Researcher: The target is an HTH asnC-type domain-containing protein, or possibly one domain of it.

Target sequence: MDNTTILDDIDRKILKILQRDSHLTVKELAARVHLSPSPVFERQKRLEREGYIERYMAVVNSHKVGNGIMVLCNIRLKQHTQDLIQEFMDVVQNIDEITECYNTSGDYDFLIKVYAHDMKRYQQFMLNTLGKIDCIGSLHSIFVIDETKNTHGVPVTE

Starting minibinder, 63 residues: GSFLSISMEKNDDNKSFTLKALVVDKKGKKKAEVIVKADKAEETTELFKIADKLLKIAQKLAQ

Predicted starting complex, target first:
Amino acid sequence: MDNTTILDDIDRKILKILQRDSHLTVKELAARVHLSPSPVFERQKRLEREGYIERYMAVVNSHKVGNGIMVLCNIRLKQHTQDLIQEFMDVVQNIDEITECYNTSGDYDFLIKVYAHDMKRYQQFMLNTLGKIDCIGSLHSIFVIDETKNTHGVPVTE
Amino acid sequence: GSFLSISMEKNDDNKSFTLKALVVDKKGKKKAEVIVKADKAEETTELFKIADKLLKIAQKLAQ
């Protein structure tokens, strides 16, 4: 038996729908998957209990709350060592402007996503916050021109 | 549309840093490069002003 017998097609459809809109009532969700509300409610509760649904969150319009720019920044540490990797991973947890941080393969050690109100604030952040992190050797800021696609979800495949 | 990046590297003296603003055209060809060596953050202000203007132009063109 493989993992597809644990997560069936109705479960996948529920996950896909909820990733786009979780404000639906159980009745509305049930209508979309062509079931009555009771079995849909039980499936949703199971998906939550089993960890397929981790949590529910609002997607905030970043521009409307004052974030005028978004920057993707590649980080290269002074040395590619586990001690410096852990040091950066610990420091980044305390920096609110960094909303995403990935330990990456290739020429850089980390990719971070940073929001700033404007370029003046990003200059200050880059030089006074990032620039003072001792384990960083260099960084490369890529300014996002347009967020062409971000579903805030993951593929849910058969 | 032009692509803009800014990189920063601490120099060997551990007191100064080098910033490089890079502009790349829509075909990926390097069009311009500005390099600033600075001891203090305020010495980078003109580079970031130029970057801000270029970013706003690119964003307006992308809508």
């Amino acid at each position: 038996m493989d993992n597809t017998t644990i997560l069936d097609d109705i479960d996948r459809k529920i996950l896909k729908i909820l990733q786009r809109d979780s404000h639906l009532t159980v009745k509305e969700l049930a209508a979309r998957v062509h079931l009555s509300p009771s079995p849909v409610f039980e499936r949703q509760k199971r998906l939550e209990r089993e960890g397929y649904i981790e949590r529910y969150m609002a997607v905030v319009n970043s521009h409307k709350v004052g974030n005028g720019i978004m920057v993707l920044c590649n980080i290269r540490l002074k040395q590619h060592t586990q001690d410096l990797i852990q040091e950066f991973m610990d420091v980044v947890q305390n920096i609110d402007e960094i909303t995403e941080c990935y330990n990456t393969s290739g020429d850089y050690d980390f990719l971070i996503k940073v929001y700033a109100h404007d370029m003046k604030r990003y200059q200050q952040f880059m030089l006074n916050t990032l620039g003072k992190i001792d384990c960083i050797g260099s960084l490369h800021s890529i300014f996002v021109i347009d967020e062409t696609k971000n579903t805030h979800g993951v593929p849910v495949t058969e | 549309g032009s692509f803009l990046s800014i990189s920063m590297e601490k120099n060997d003296d551990n007191k100064s840093f080098t910033l490089k603003a890079l502009v790349v055209d829509k075909k990926g060809k390097k069009k311009a490069e500005v390099i600033v060596k600075a001891d203090k953050a305020e010495e980078t202000t003109e580079l970031f002003k130029i970057a801000d203007k270029l970013l706003k132009i690119a964003q307006k063109l992308a809508q």

Where does it sit?

Modeller: The binder's first strand pairs with the target strand around L139 and S141, while its helix lies against target M119, Q123, M126, F143 and I145. All structures and binding outcomes here are computed, not measured.

Researcher: Substitutions are always in the binder. What about F to I at position 3, L to P at 4, L to W at 19 and Q to G at 59?

Modeller: That trial underperforms in silico. W19 reaches target M126 and L127, but P4 and G59 largely let go of target F143 and I145. Proline and glycine may also unsettle the strand and helix.

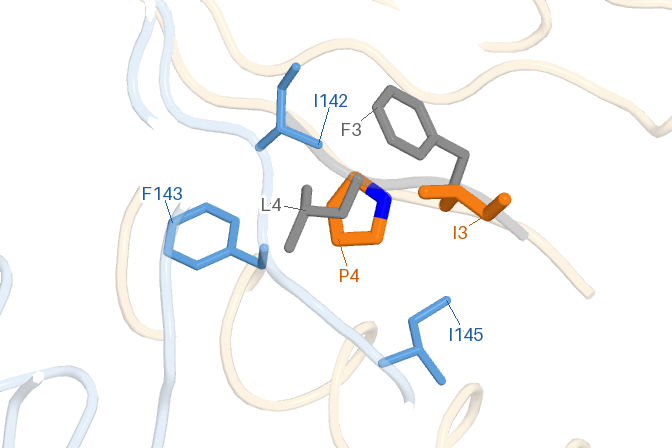
L4P and F3I near target I142, F143 and I145, with old side chains gray, new ones orange and target residues blue. In every panel, a dashed line is a polar contact in that particular model; only those that persist from model to model count as bonds in the text.

Researcher: L to F at position 4, E to D at 9, A to D at 41 and F to K at 48?

Modeller: It underperforms heavily in silico, with no reliable placement. Charges replace A41 and F48, which lay against target L127 and M126 respectively, and may suit that greasy surface poorly.

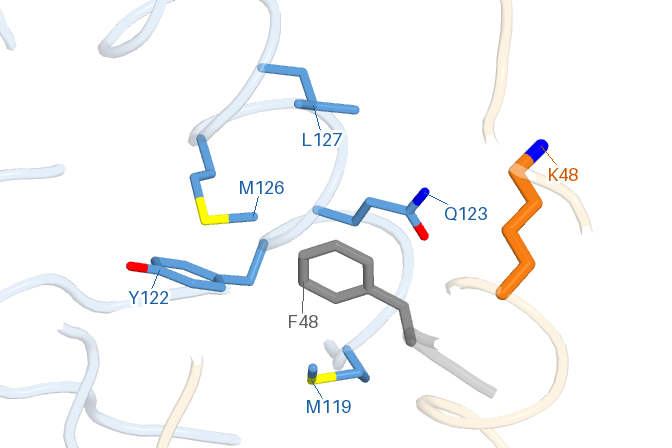
F48K beside target M119, Q123 and M126.

Researcher: Q to K at position 59 alone?

Modeller: It matches the working design in silico and is not kept. Lysine preserves the helix's contact with target I145 and adds a hydrogen bond to the target's G68 backbone, without evident benefit.

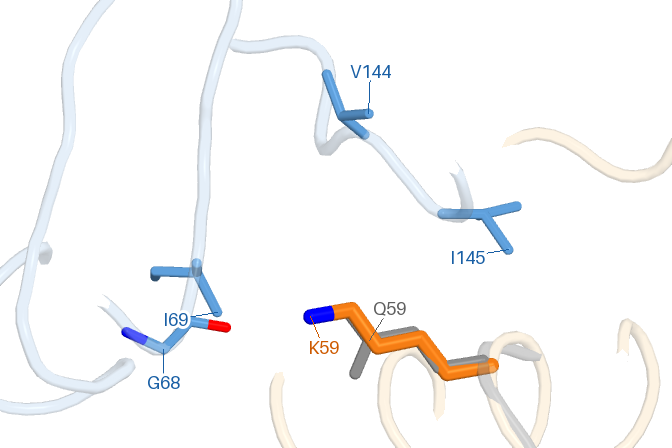
Q59K near target G68 and I145.

Researcher: I to M at position 6, E to S at 9, L to D at 55 and Q to Y at 59?

Modeller: This set badly underperforms in silico, and its position is uncertain. L55 covered target I69, F143 and I145, so burying aspartate there is a plausible cost, though not an isolated one.

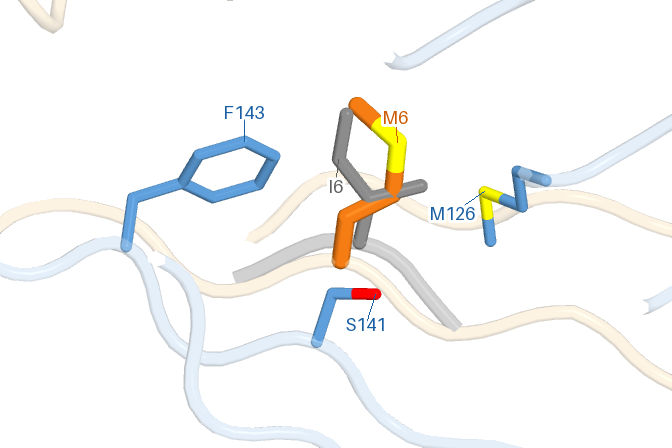
I6M beside target M126, S141 and F143.

Researcher: F to R at position 48 by itself?

Modeller: It underperforms by a wide margin in silico, with no dependable pose. The ring rested against target M119, Q123 and M126; a flexible, charged side chain probably cannot replace that nonpolar fit.

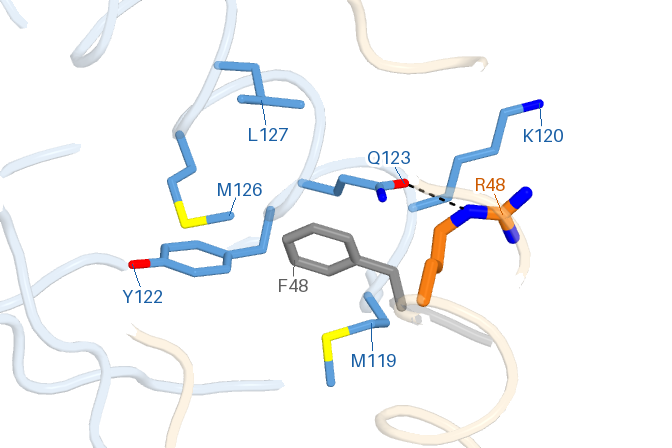
F48R among target M119, Q123 and M126.

Researcher: And F to Y at position 48?

Modeller: The designs are level in silico, so F48 stays. Tyrosine keeps target M119 and Q123 and trades M126 for Y122, while the pose shifts and the strand forms new backbone bonds. Another aromatic ring seems tolerated.

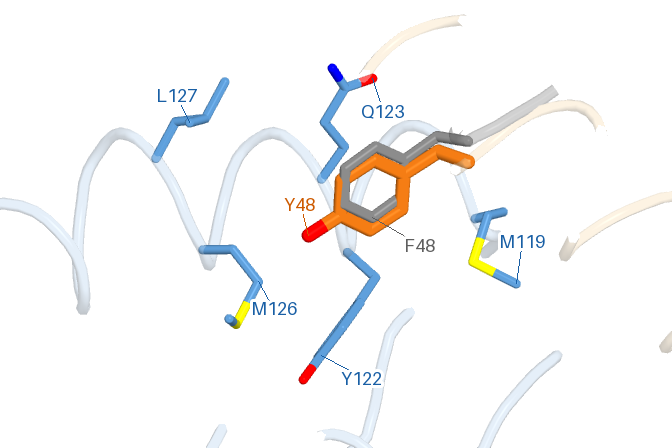
F48Y beside target M119, Y122, Q123 and M126.

Researcher: L to Q at position 4 with F to M at 48?

Modeller: The pair underperforms in silico and cannot be placed with confidence. Glutamine is more polar than the leucine that met target F143, and methionine lacks the flat ring; either could matter.

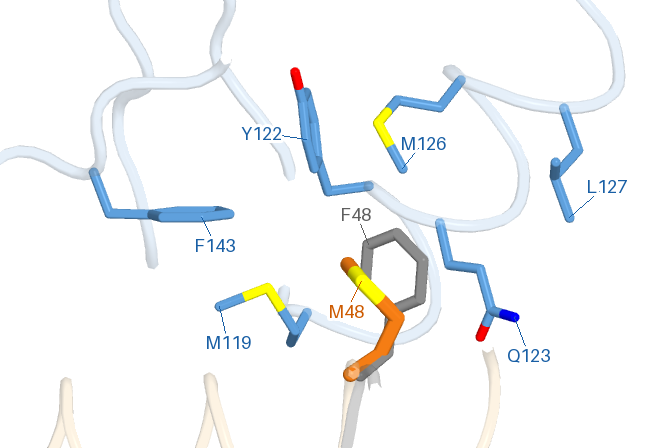
F48M near target M119, M126 and F143.

Researcher: S to T at position 5?

Modeller: This outperforms in silico and becomes the working design. Serine's hydrogen bond to target H140 goes, and threonine only grazes target S141 and I142, so its own contacts don't explain the gain. Its branched side chain favors strands and may steady this one, where I6 gains a hydrogen bond to target S141.

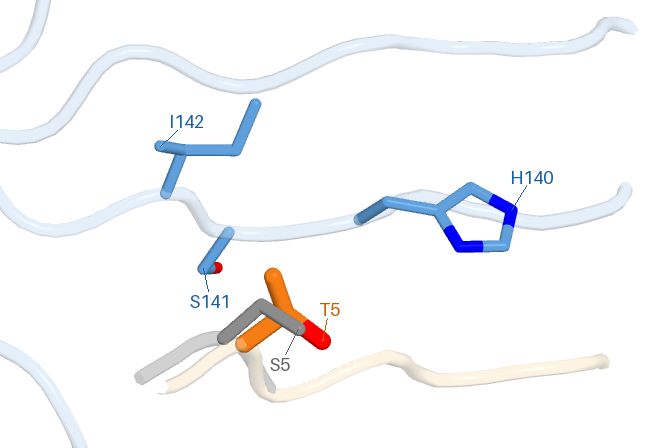
S5T beside target H140, S141 and I142.

Researcher: L to K at position 4, M to W at 8, F to V at 48 and Q to L at 59?

Modeller: In silico it underperforms severely, without a trustworthy pose. Tryptophan may crowd M8's place against target M126 and L139, while valine may underfill the space F48 occupied.

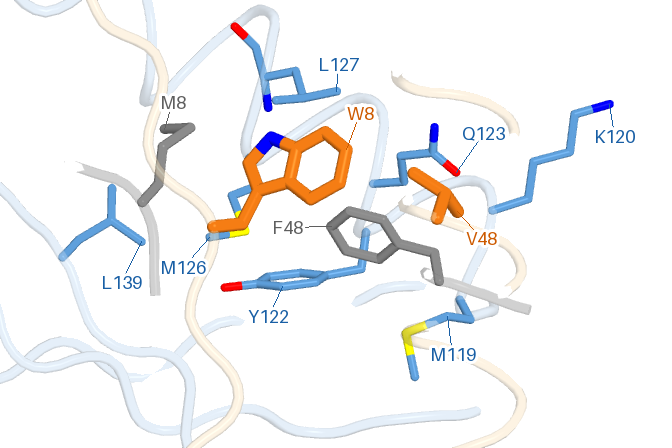
M8W and F48V, laid onto the earlier design's pose, near target M119, M126 and L139.

Researcher: L to F at position 55 and Q to R at 59?

Modeller: Together they underperform in silico. F55 adds target M119, and R59 swaps target I145 for a hydrogen bond to the G68 backbone. However, binder I6 and M8 lose contact with target M126 and L139 respectively, so the helix may gain at the strand's expense.

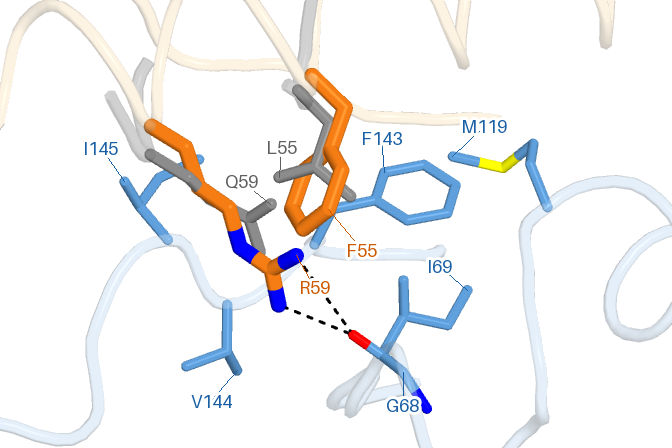
L55F and Q59R near target G68, I69, M119, F143 and I145.

Researcher: T to D at position 45?

Modeller: It ties in silico and is dropped. Aspartate still hydrogen-bonds to target Q123 and adds a salt bridge with target K120, perhaps offset by the cost of shedding water.

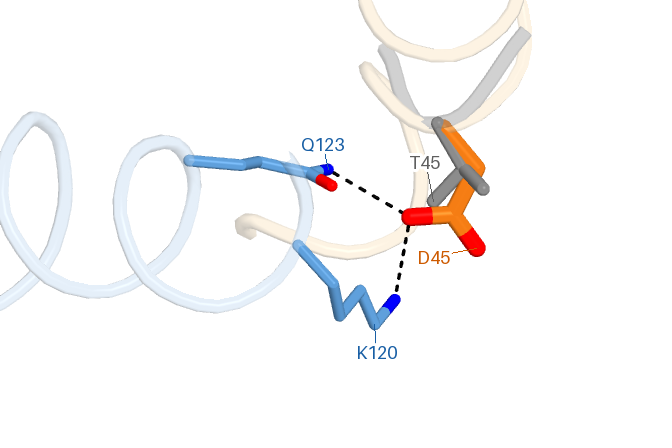
D45, from T45D, beside target K120 and Q123.

Researcher: S to D at position 7 with Q to R at 59?

Modeller: Little changes in silico, and neither is retained. D7 adds a hydrogen bond to target H140, and R59 bonds to the backbone at target G68 and V144. Binder L55 loses target I145, among other shifts that may cancel those gains.

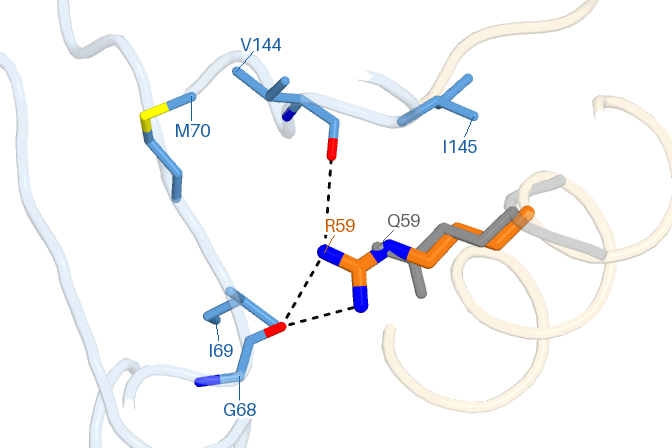
Q59R near target G68, V144 and I145.

Researcher: K to L at position 15 and L to F at 55?

Modeller: This pair outperforms by a wide margin in silico, and both carry forward. On the second strand, K15 had no lasting target contact, whereas leucine settles against target G131, where the lack of a side chain leaves room. F55 keeps target I69, F143 and I145 and adds M119 and V144, and binder L4 gains backbone pairing with F143. Broader nonpolar coverage probably helps, but F55 also appeared in a losing pair, and neither substitution is isolated.

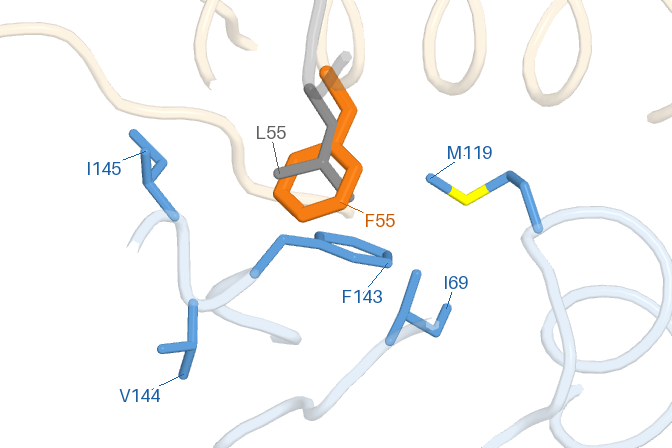
L55F among target I69, M119, F143, V144 and I145.

Researcher: F to Y at position 17?

Modeller: It underperforms sharply in silico. Either ring touches target M126 and L127, so the added hydroxyl may be unwelcome against them. The first strand also loses contacts, including I6 with target M126.

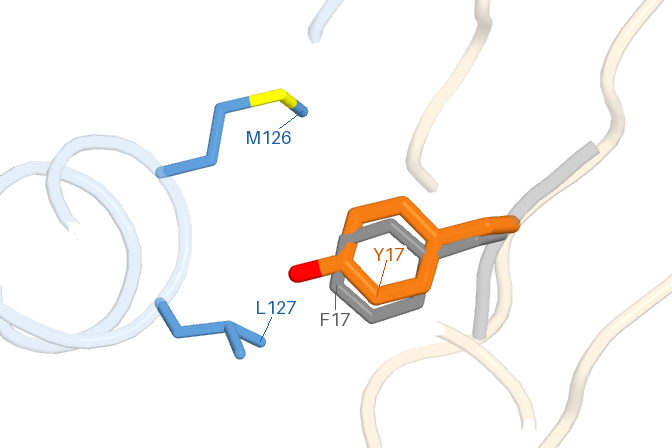
F17Y against target M126 and L127.

Researcher: M to V at position 8, A to V at 41, F to L at 48 and A to D at 51?

Modeller: The trial greatly underperforms in silico, leaving the pose unresolved. Valine may fall short of M8's reach across target M126, G131 and L139. The ring at 48 also goes, and aspartate replaces an alanine touching target M119.

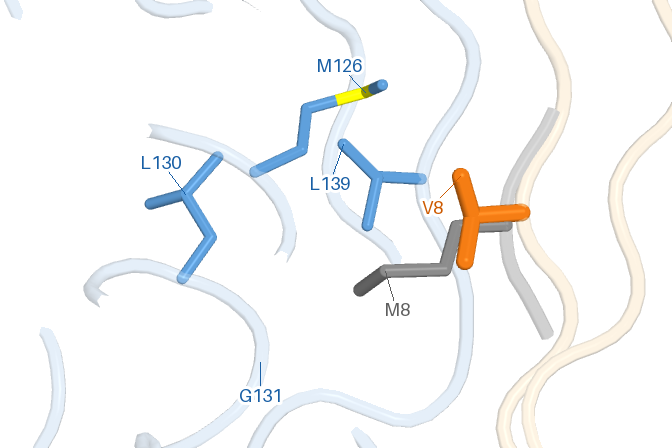
M8V near target M126, G131 and L139.

Researcher: M to R at position 8, E to R at 9, F to E at 48 and Q to N at 59?

Modeller: It heavily underperforms in silico, with no credible arrangement. M8 and F48 both contacted target M126, and charging both likely spoils that hydrophobic center.

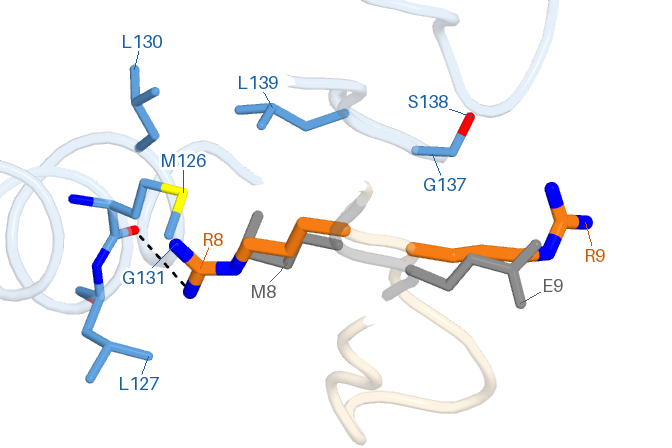
M8R and E9R near target M126, S138 and L139.

Researcher: S to D at position 7, T to I at 44, T to D at 45 and Q to R at 59?

Modeller: These outperform in silico and join the working design. D7 keeps serine's hydrogen bond to target H140 and fits more closely against it. R59 holds target I145 while bonding to the G68 backbone. I44 gives up a hydrogen bond to target Q123 and, like D45, only brushes it. Only I44 is new, but the others tied on an earlier background, so the credit cannot be assigned.

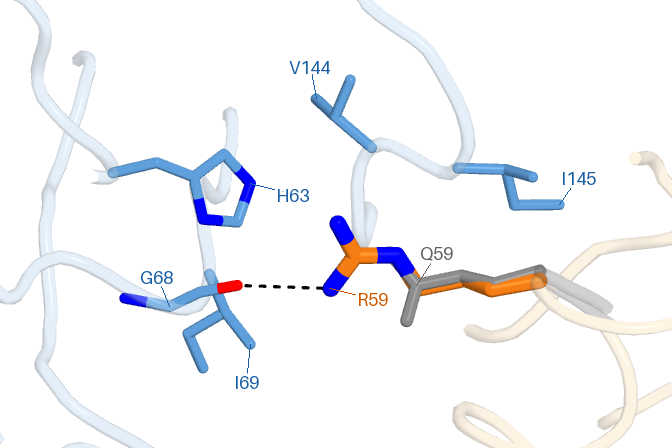
Q59R beside target G68, V144 and I145.

Researcher: L to N at position 4, E to L at 9, K to F at 10 and F to L at 48?

Modeller: This underperforms drastically in silico, and no pose is convincing. Phenylalanine cannot supply K10's side-chain hydrogen bonds to the backbone at target G131 and I133. Losing L4's nonpolar contact with target F143, or the ring at 48, could also contribute.

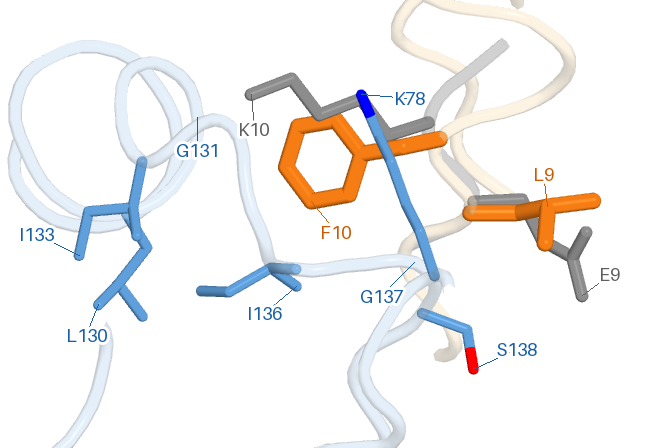
K10F and E9L near target G131, I133, G137 and S138.

Researcher: Which design is best overall?

Modeller: The one carrying T5, D7, L15, I44, D45, F55 and R59. It far outperforms the start in silico, with a confidently predicted interface.

Final sequence: GSFLTIDMEKNDDNLSFTLKALVVDKKGKKKAEVIVKADKAEEIDELFKIADKLFKIARKLAQ

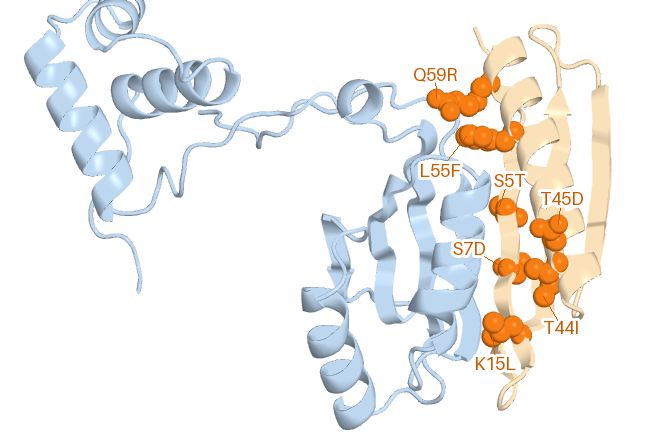
The whole final complex, with the target pale blue, the binder pale orange and side chains that differ from the start as orange spheres.

Researcher: What does this target want from a binder?

Modeller: The predictions favor a strand that pairs through binder positions 4, 6, 8 and 10 with target F143, S141, L139 and G137. The best design has nonpolar side chains at 4, 6 and 8, threonine at 5, a hydrogen-bond partner for target H140 at 7 and lysine at 10.

Alongside it, they favor an aromatic ring at binder 48 against target M119 and Q123, and phenylalanine at 17 over target M126 and L127. Leucine at 15 and phenylalanine at 55 extend the nonpolar coverage, though their support is joint. At 59, a long side chain can touch target I145 and reach the G68 backbone, but extra polar bonds alone bring no clear predicted gain.

The clearest things to avoid are arginine at 48 and tyrosine at 17. Combined trials also argue, less directly, against proline in the pairing strand and charges at 8, 51 or 55.